Client: How can an antibody grip a surface that mixes charged side chains with greasy and aromatic ones, without paying too much to displace water? My target is a bacterial late competence development protein of the ComFB family.

Target: MLIKNCMEDLVFNCIVDVLSKYPEFCSCDKCRADVAALALNNLPPKYIATYEGEVYAKIPTLQQQFGTDILCAVVKAMEIVQKSPRHN

Starting Fv: VH: EVKLVESGPELKKPGETVKISCKASGFTSTYARMNWVKQAPGKGLKWMGWIRTNTGKPTYADDFKGRFAFSLETSASTAYLQINNLKNEDTATYFCARLEIHNLPTMYWGQGTTLTVSS VL: DIVMTQAPATLSVTPGDRVSLSCRASQSISHYLYWYQQKSHESPRLLLKYAALPVSGIPSRFSGSGSGSDFTLTINSVEPEDVGMYYCQNMNSPPYTFGGGTKLEIK

In silico complex, binder last:
């Protein structure tokens, strides 16, 4: 049995999607990690206990419930990272 | 505070060229997409494409490839829509709409420019 | 190109009614949908972005729901000033196509 924060996958998928739409944002590994950390720290965690074969049922429900909140957190994080990138 | 002001109404004949301007003021970011939208009399909104304010790179919808050109002033504060070889079906109101990328992308609209093309 | 289909084409209501306007995308656009109000002889006014997020200054009677391919704009108590055209717009990927619009009018 593993414990997983379902928001991690949702945030990572959202980052990829937003970067595909707004290439103006930096997409390097360092910037993506900074965005993910900021976004996750500003979202309520949604931990589940995982058993083989059960993970799929949670992701669509959480995306429907929190999709806009996740997008908002990711875009705000990207704005912060863009202003003070940890590379040039 | 933020504002988009388009150039005034145009009356043209078929075959002529028109250049519509859209001046942006109050925006603090260079990361935007200036969209152009056509609305023929009594009809709905039709997306024509955009120009990226940070690169000047245009993207056109299929129906607007050819006679239509998007451009920017050097400062990127003014966007232009040029329509060459005007046709009667170009009679419409043309809106500029600025998609600001920051702070959850938000669309701001100019007041529209009415173009009448008649022989 | 993603086709945006709005229904009904015209909606005649009495002030105070709760009304719902439909917008359907030909393929999934996730939450990337914008709603606009356009009054006669005016430019469009952005009401909601990302299907459900109101912009500053929009009356609380306007709300949005849906994701994927089926979206709804709800006006929970129509006021006379709400008369006009309502458009949805795909914001997922270009072309950023609009729906055909729903005309809201008072009986």
């Amino acid at each position: 049995m593993l414990i997983k924060n379902c928001m991690e996958d949702l945030v990572f998928n959202c980052i990829v999607d937003v970067l595909s739409k707004y290439p103006e944002f930096c997409s390097c590994d360092k910037c993506r990690a900074d965005v993910a950390a900021l976004a996750l720290n500003n979202l309520p965690p949604k931990y589940i206990a995982t058993y083989e074969g059960e993970v799929y049922a949670k992701i669509p429900t959480l995306q429907q419930q929190f999709g806009t909140d996740i997008l908002c957190a990711v875009v705000k994080a990207m704005e912060i990272v863009q202003k003070s990138p940890r590379h040039n | 505070e933020v504002k988009l002001v388009e150039s005034g109404p145009e009356l043209k004949k078929p075959g002529e060229t028109v250049k519509i301007s859209c001046k942006a003021s109050g925006f603090t970011s260079t990361y935007a997409r200036m969209n152009w939208v056509k609305q023929a009399p009594g009809k709905g909104l039709k997306w024509m494409g955009w120009i990226r304010t940070n690169t000047g790179k245009p993207t056109y919808a299929d129906d607007f490839k050819g006679r239509f050109a998007f451009s920017l002033e050097t400062s990127a504060s003014t966007a232009y829509l040029q329509i060459n070889n005007l046709k009667n079906e170009d009679t419409a109101t043309y809106f500029c709409a600025r998609l600001e990328i920051h702070n959850l992308p938000t669309m701001y609209w100019g007041q529209g420019t009415t173009l009448t093309v008649s022989s | 190109d993603i086709v945006m289909t709005q229904a009904p084409a015209t909606l005649s209501v009495t002030p105070g009614d709760r009304v719902s306007l439909s917008c359907r995308a030909s393929q999934s656009i996730s939450h990337y949908l914008y709603w606009y109000q356009q009054k006669s002889h005016e430019s469009p006014r952005l009401l909601l972005k990302y299907a459900a997020l109101p912009v500053s200054g929009i009356p609380s009677r306007f709300s949005g729901s849906g994701s994927g391919s089926d979206f709804t704009l709800t006006i929970n108590s129509v006021e006379p000033e709400d008369v006009g055209m309502y458009y949805c717009q795909n914001m997922n990927s270009p072309p950023y196509t609009f729906g055909g619009g729903t005309k809201l009018e008072i009986k």

Consultant: Buried charges generally need partners, and nonpolar patches need a close fit. Every structure and outcome here is computed, not measured. Numbering runs sequentially along each chain, and each step modifies the current lead.

Client: Heavy-chain Arg33, in CDR-H1, forms a salt bridge with target Glu24 and hydrogen-bonds to the Lys21 backbone. What about p.Arg33Gln?

Consultant: It is predicted to bind more weakly, with no reliable pose. Neutral glutamine presumably cannot replace the salt bridge.

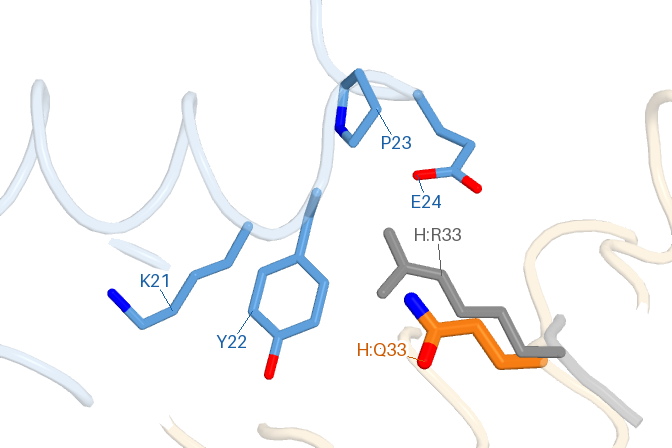
Heavy-chain p.Arg33Gln near target Lys21 and Glu24, with the old side chain gray, the new one orange and target residues blue. These views use one predicted model apiece and draw its polar contacts as dashes; the text follows the consensus of the predictions, so the two can differ.

Client: Light-chain Tyr32 hydrogen-bonds to target Asp17 and rests against Lys21 and Leu71, while Tyr50 also meets Leu71. How do p.Tyr32Ser and p.Tyr50Phe fare?

Consultant: The modelled interface deteriorates, and the placement is uncertain. Serine may be too short, though either replacement could be responsible.

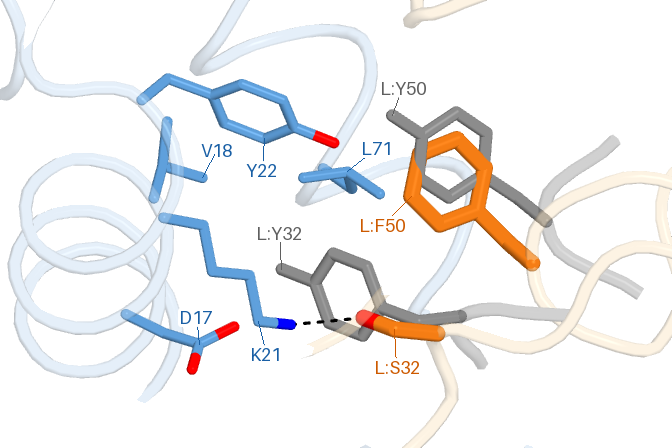
Light-chain p.Tyr32Ser and p.Tyr50Phe near target Asp17, Lys21 and Leu71.

Client: Take heavy-chain p.Arg33Lys, at the Glu24 salt bridge, with light-chain p.Leu53Gln, where leucine grazes target Thr68.

Consultant: The pair underperforms in silico and has no trustworthy pose. Lysine keeps the charge but lacks arginine's forked hydrogen-bonding group, which may matter.

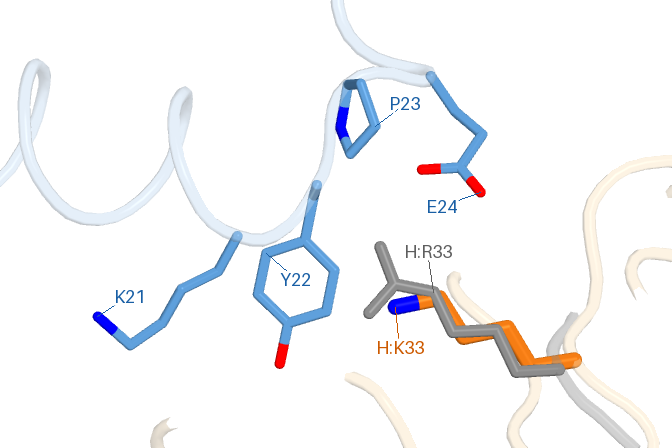
Heavy-chain p.Arg33Lys near target Lys21 and Glu24.

Client: Heavy-chain Arg52 brushes target Pro23 and Glu24, and the Asn103 backbone hydrogen-bonds to Glu79. What of p.Arg52Pro with p.Asn103Arg?

Consultant: The calculation disfavors them, leaving the binding geometry unresolved. Proline might distort CDR-H2.

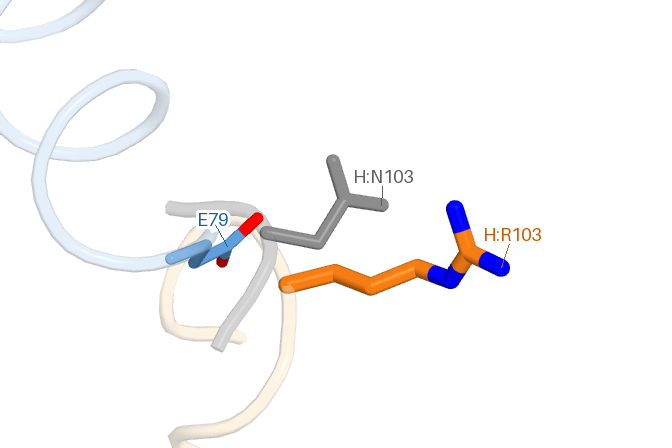
Heavy-chain p.Asn103Arg near target Glu79, with the variant laid onto the earlier pose.

Client: And heavy-chain p.Tyr31Asp with p.Ile101Tyr? The tyrosine lies against target Glu24, the isoleucine against Tyr22 and Phe25.

Consultant: Together they are predicted to diminish binding, and no dependable pose emerges. Aspartate could repel Glu24, or the new tyrosine could crowd the target's rings.

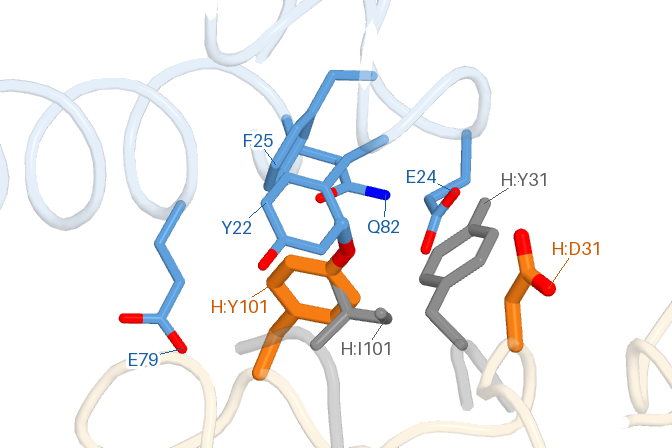
Heavy-chain p.Ile101Tyr and p.Tyr31Asp near target Tyr22, Glu24 and Phe25.

Client: What does heavy-chain p.Arg33Met do, given arginine's bonds to target Lys21 and Glu24?

Consultant: It is predicted to bind more weakly, without a settled pose. Like glutamine, methionine is uncharged, suggesting that a long side chain alone is insufficient.

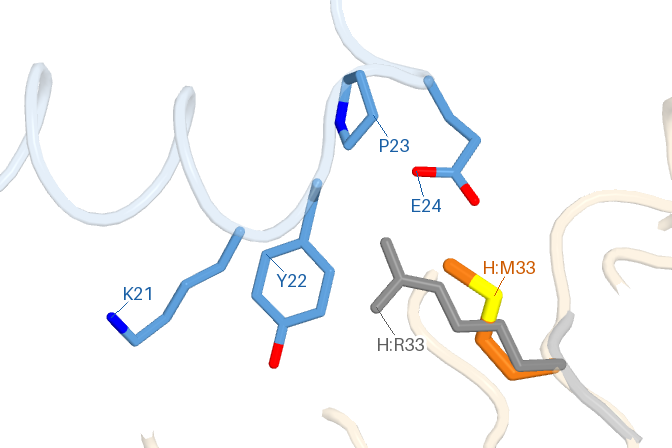
Heavy-chain p.Arg33Met near target Lys21 and Glu24, with the variant superimposed on the earlier pose.

Client: Consider heavy-chain p.Arg52Tyr and p.Asn103Tyr, replacing the light touch on target Pro23 and Glu24 and the residue bonded to Glu79.

Consultant: This variant is disfavored by the calculation. Its pose is too uncertain to explain why.

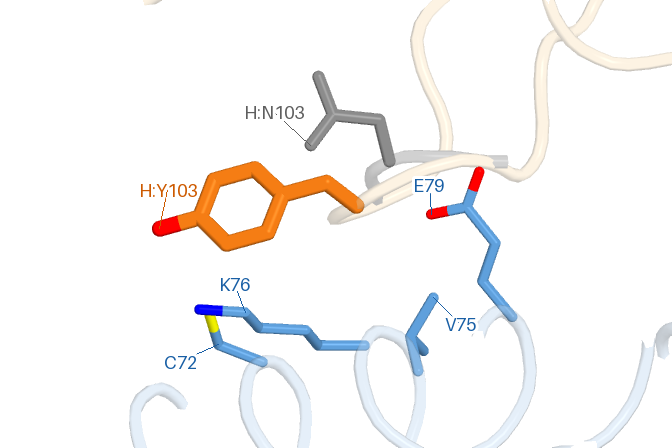
Heavy-chain p.Asn103Tyr near target Val75, Lys76 and Glu79.

Client: How about light-chain p.Tyr32Phe and p.Leu53Ile, at the hydrogen bond to target Asp17 and the marginal Thr68 contact?

Consultant: The modelled interface deteriorates, with no convincing placement. Phenylalanine, like serine, probably cannot supply the Asp17 bond, but neither replacement appears alone.

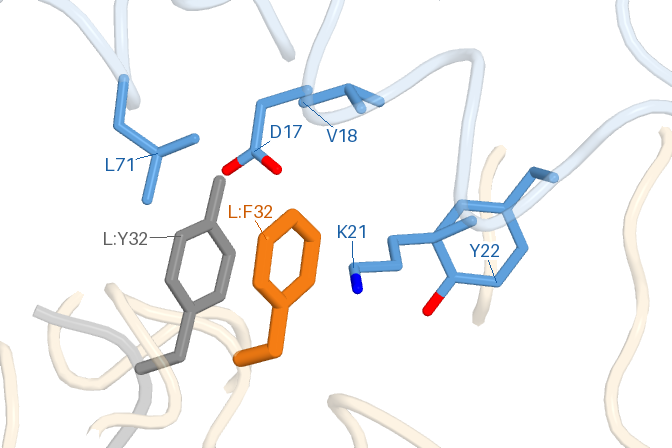
Light-chain p.Tyr32Phe near target Asp17, Lys21 and Leu71.

Client: Light-chain Leu53, in CDR-L2, only skims target Thr68. What happens with p.Leu53Arg?

Consultant: It is predicted to boost binding and becomes the current lead. Arginine packs against target Cys72, as light-chain Tyr50 now does. Light-chain His31 meets Thr68 and heavy-chain Leu104 meets Lys76, while heavy-chain His102 leaves Glu79. The added packing may outweigh arginine's proximity to the similarly charged Lys76.

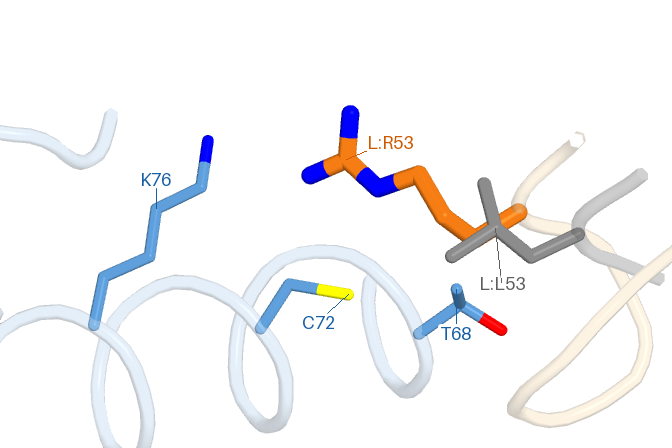
Light-chain p.Leu53Arg near target Thr68, Cys72 and Lys76.

Client: What about heavy-chain p.Arg33Lys, at the Glu24 salt bridge, with p.Asn54Phe, where asparagine has no lasting target contact?

Consultant: That variant is predicted to bind much more weakly and lacks a reliable pose. The recurring setback implicates arginine's loss, although phenylalanine may contribute.

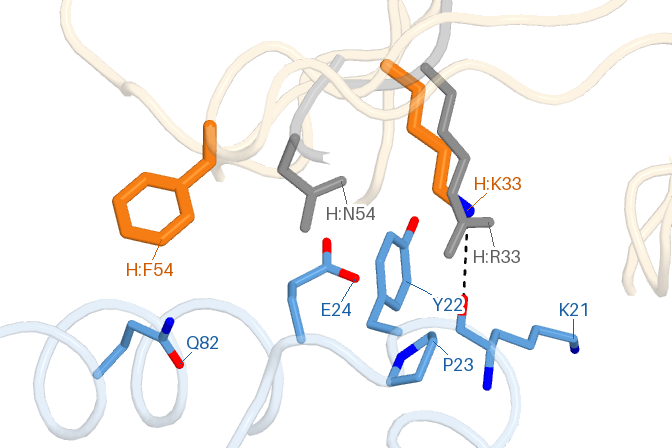
Heavy-chain p.Arg33Lys and p.Asn54Phe with target Lys21, Glu24 and Gln82.

Client: Heavy-chain Thr53 makes no stable target contact, and light-chain Arg53 lies against Cys72 near Lys76. How do heavy-chain p.Thr53Val and light-chain p.Arg53Leu compare?

Consultant: They underperform in silico, with the pose in doubt. Undoing the earlier gain could account for that, so valine's effect is unclear.

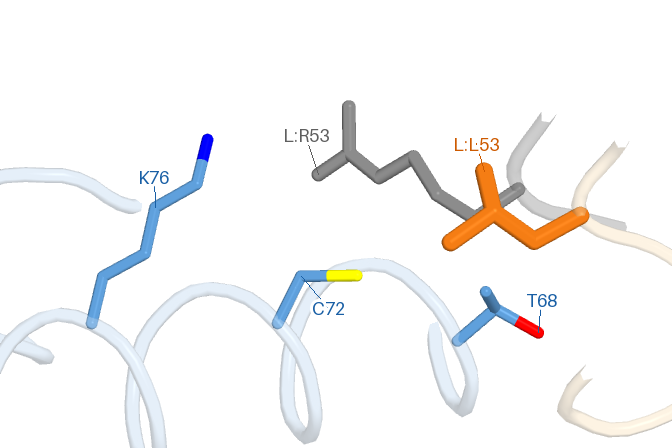
Light-chain p.Arg53Leu near target Thr68, Cys72 and Lys76.

Client: Heavy-chain Leu104, in CDR-H3, covers target Val75 and Lys76, and its backbone bonds to Glu79. Light-chain Ala51 grazes Thr68. What follows from p.Leu104Gly with p.Ala51Val?

Consultant: The modelled interface improves, and both replacements enter the current lead. Glycine hardly meets Val75 and Glu79, and valine still only grazes Thr68. Elsewhere, heavy-chain Arg52 gains a salt bridge with Glu24, heavy-chain His102 bonds to the Glu24 backbone, and the light-chain Asn92 backbone bonds to Lys21. Glycine may let the loop resettle, but its contribution cannot be separated from valine's.

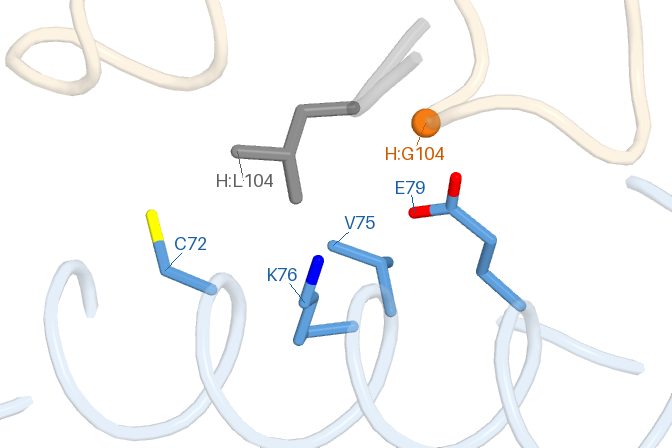
Heavy-chain p.Leu104Gly near target Val75, Lys76 and Glu79.

Client: Besides that backbone bond, heavy-chain His102 contacts target Phe25 and Gln82. Light-chain His31 sits against Gly67 and Thr68. What about p.His102Arg with p.His31Ala?

Consultant: Predicted binding is essentially unchanged, so the current lead stays. Arginine keeps histidine's contacts and adds a hydrogen bond to Gln82, while alanine meets Thr68 and Leu71. Light-chain Arg53 pairs with Glu79, but it and Tyr50 leave Cys72. Gains and losses may cancel.

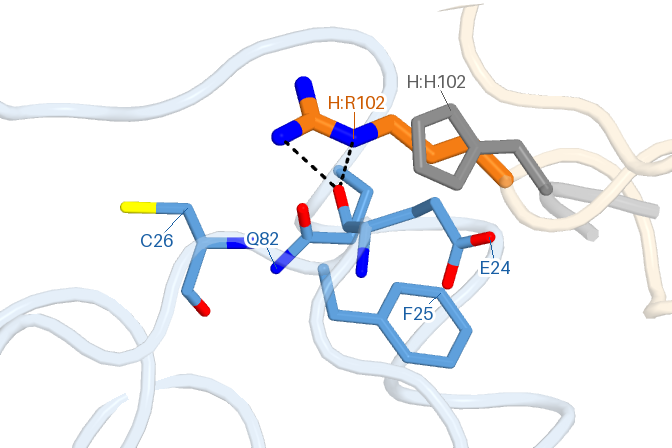
Heavy-chain p.His102Arg near target Glu24, Phe25 and Gln82.

Client: Take light-chain p.His31Val and p.Arg53Leu, where histidine touches target Gly67 and Thr68, and arginine touches Cys72.

Consultant: The calculation finds little difference, and neither is kept. Valine holds histidine's contacts and adds Leu71; leucine retains Cys72, though light-chain Tyr50 loses it. Arginine at this position now seems dispensable.

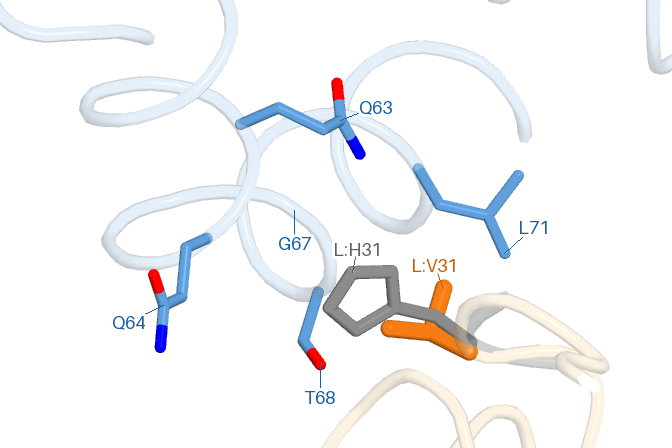
Light-chain p.His31Val near target Gly67, Thr68 and Leu71.

Client: Heavy-chain Tyr31 leans on target Glu24, while light-chain Tyr50 spans Leu71, Cys72 and Val75. How do p.Tyr31Leu and p.Tyr50Val do?

Consultant: The modelled interface deteriorates sharply. Leucine meets Phe25 instead, and valine meets Thr68. Heavy-chain His102 loses its bond to the Glu24 backbone, and light-chain Arg53 leaves Cys72. The smaller side chains probably cannot cover what the rings do, though either could dominate the loss.

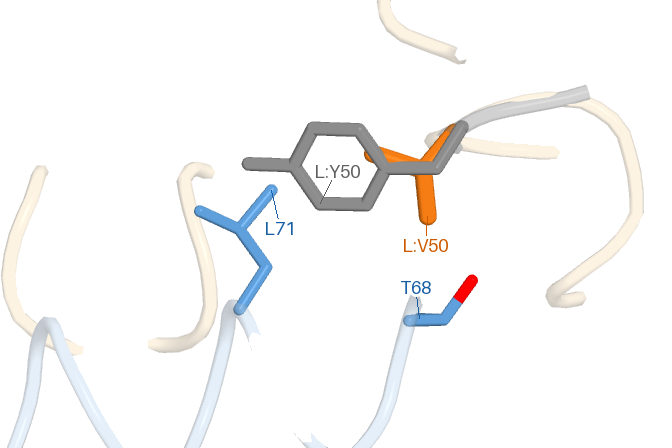
Light-chain p.Tyr50Val near target Thr68 and Leu71, with the old binder laid onto the new pose.

Client: And light-chain p.His31Ser with p.Arg53Leu, again changing the residues against target Gly67, Thr68 and Cys72?

Consultant: This design is predicted to bind far more tightly and becomes the current lead. Serine hydrogen-bonds to Thr68, and leucine rests against Lys76. Light-chain Tyr50 gives up Cys72 but bonds to Tyr22, light-chain Val51 settles against Thr68, and heavy-chain Pro105 reaches Phe25. Light-chain Asn92 loses a bond to Lys21, and heavy-chain Arg33 stops packing against Tyr22. The variant with Val31 is otherwise identical, so serine makes the difference, probably through a hydroxyl that valine and alanine lack.

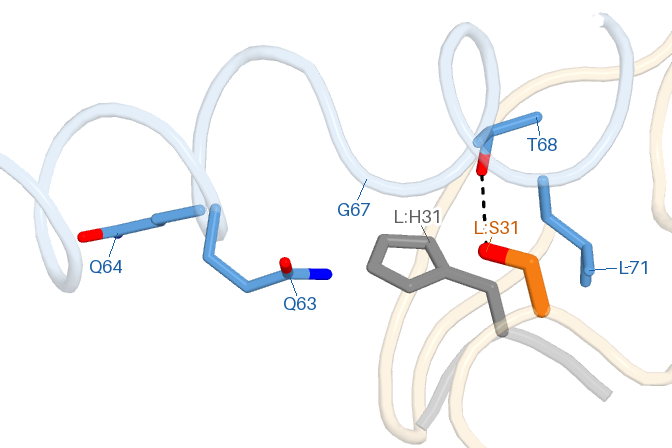
Light-chain p.His31Ser near target Gly67, Thr68 and Leu71.

Client: Which design is best overall?

Consultant: That one, which greatly outperforms the start in silico and has a confidently modelled interface. It carries heavy-chain p.Leu104Gly with light-chain p.His31Ser and p.Ala51Val; light-chain position 53 is back to leucine.

Final Fv: VH: EVKLVESGPELKKPGETVKISCKASGFTSTYARMNWVKQAPGKGLKWMGWIRTNTGKPTYADDFKGRFAFSLETSASTAYLQINNLKNEDTATYFCARLEIHNGPTMYWGQGTTLTVSS VL: DIVMTQAPATLSVTPGDRVSLSCRASQSISSYLYWYQQKSHESPRLLLKYVALPVSGIPSRFSGSGSGSDFTLTINSVEPEDVGMYYCQNMNSPPYTFGGGTKLEIK

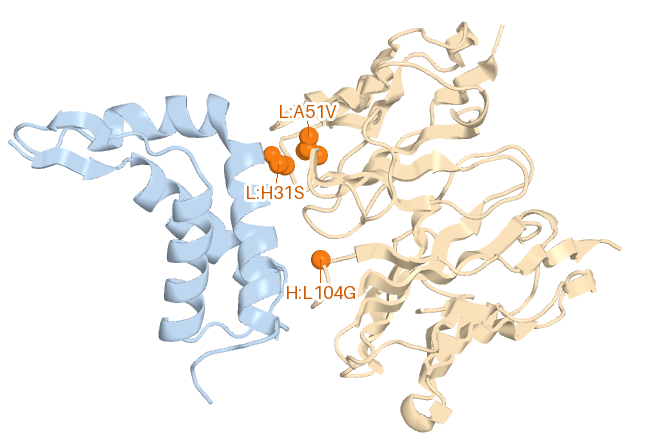
The whole final complex, with the target pale blue, the binder pale orange and side chains differing from the start as orange spheres.

Client: So what does this target want from a binder?

Consultant: The predictions favor heavy-chain arginines at 33 and 52 pairing with target Glu24, with heavy-chain Tyr31 alongside. Compact, nonpolar heavy-chain Ile101 and Pro105 cover Tyr22 and Phe25, while His102 bonds to the Glu24 backbone. On the light chain, they favor tyrosines at 32 and 50, whose rings cover target Leu71 and whose hydroxyls can reach Asp17 and Tyr22, plus a small hydroxyl side chain at 31 for Thr68. Heavy-chain Gly104 and light-chain Val51 are favored as a pair, and the preference at light-chain 53 depends on context.

The calculations argue most clearly against replacing heavy-chain Arg33. They also discourage shrinking the contacting tyrosines or removing their hydroxyls, although that evidence comes from paired replacements.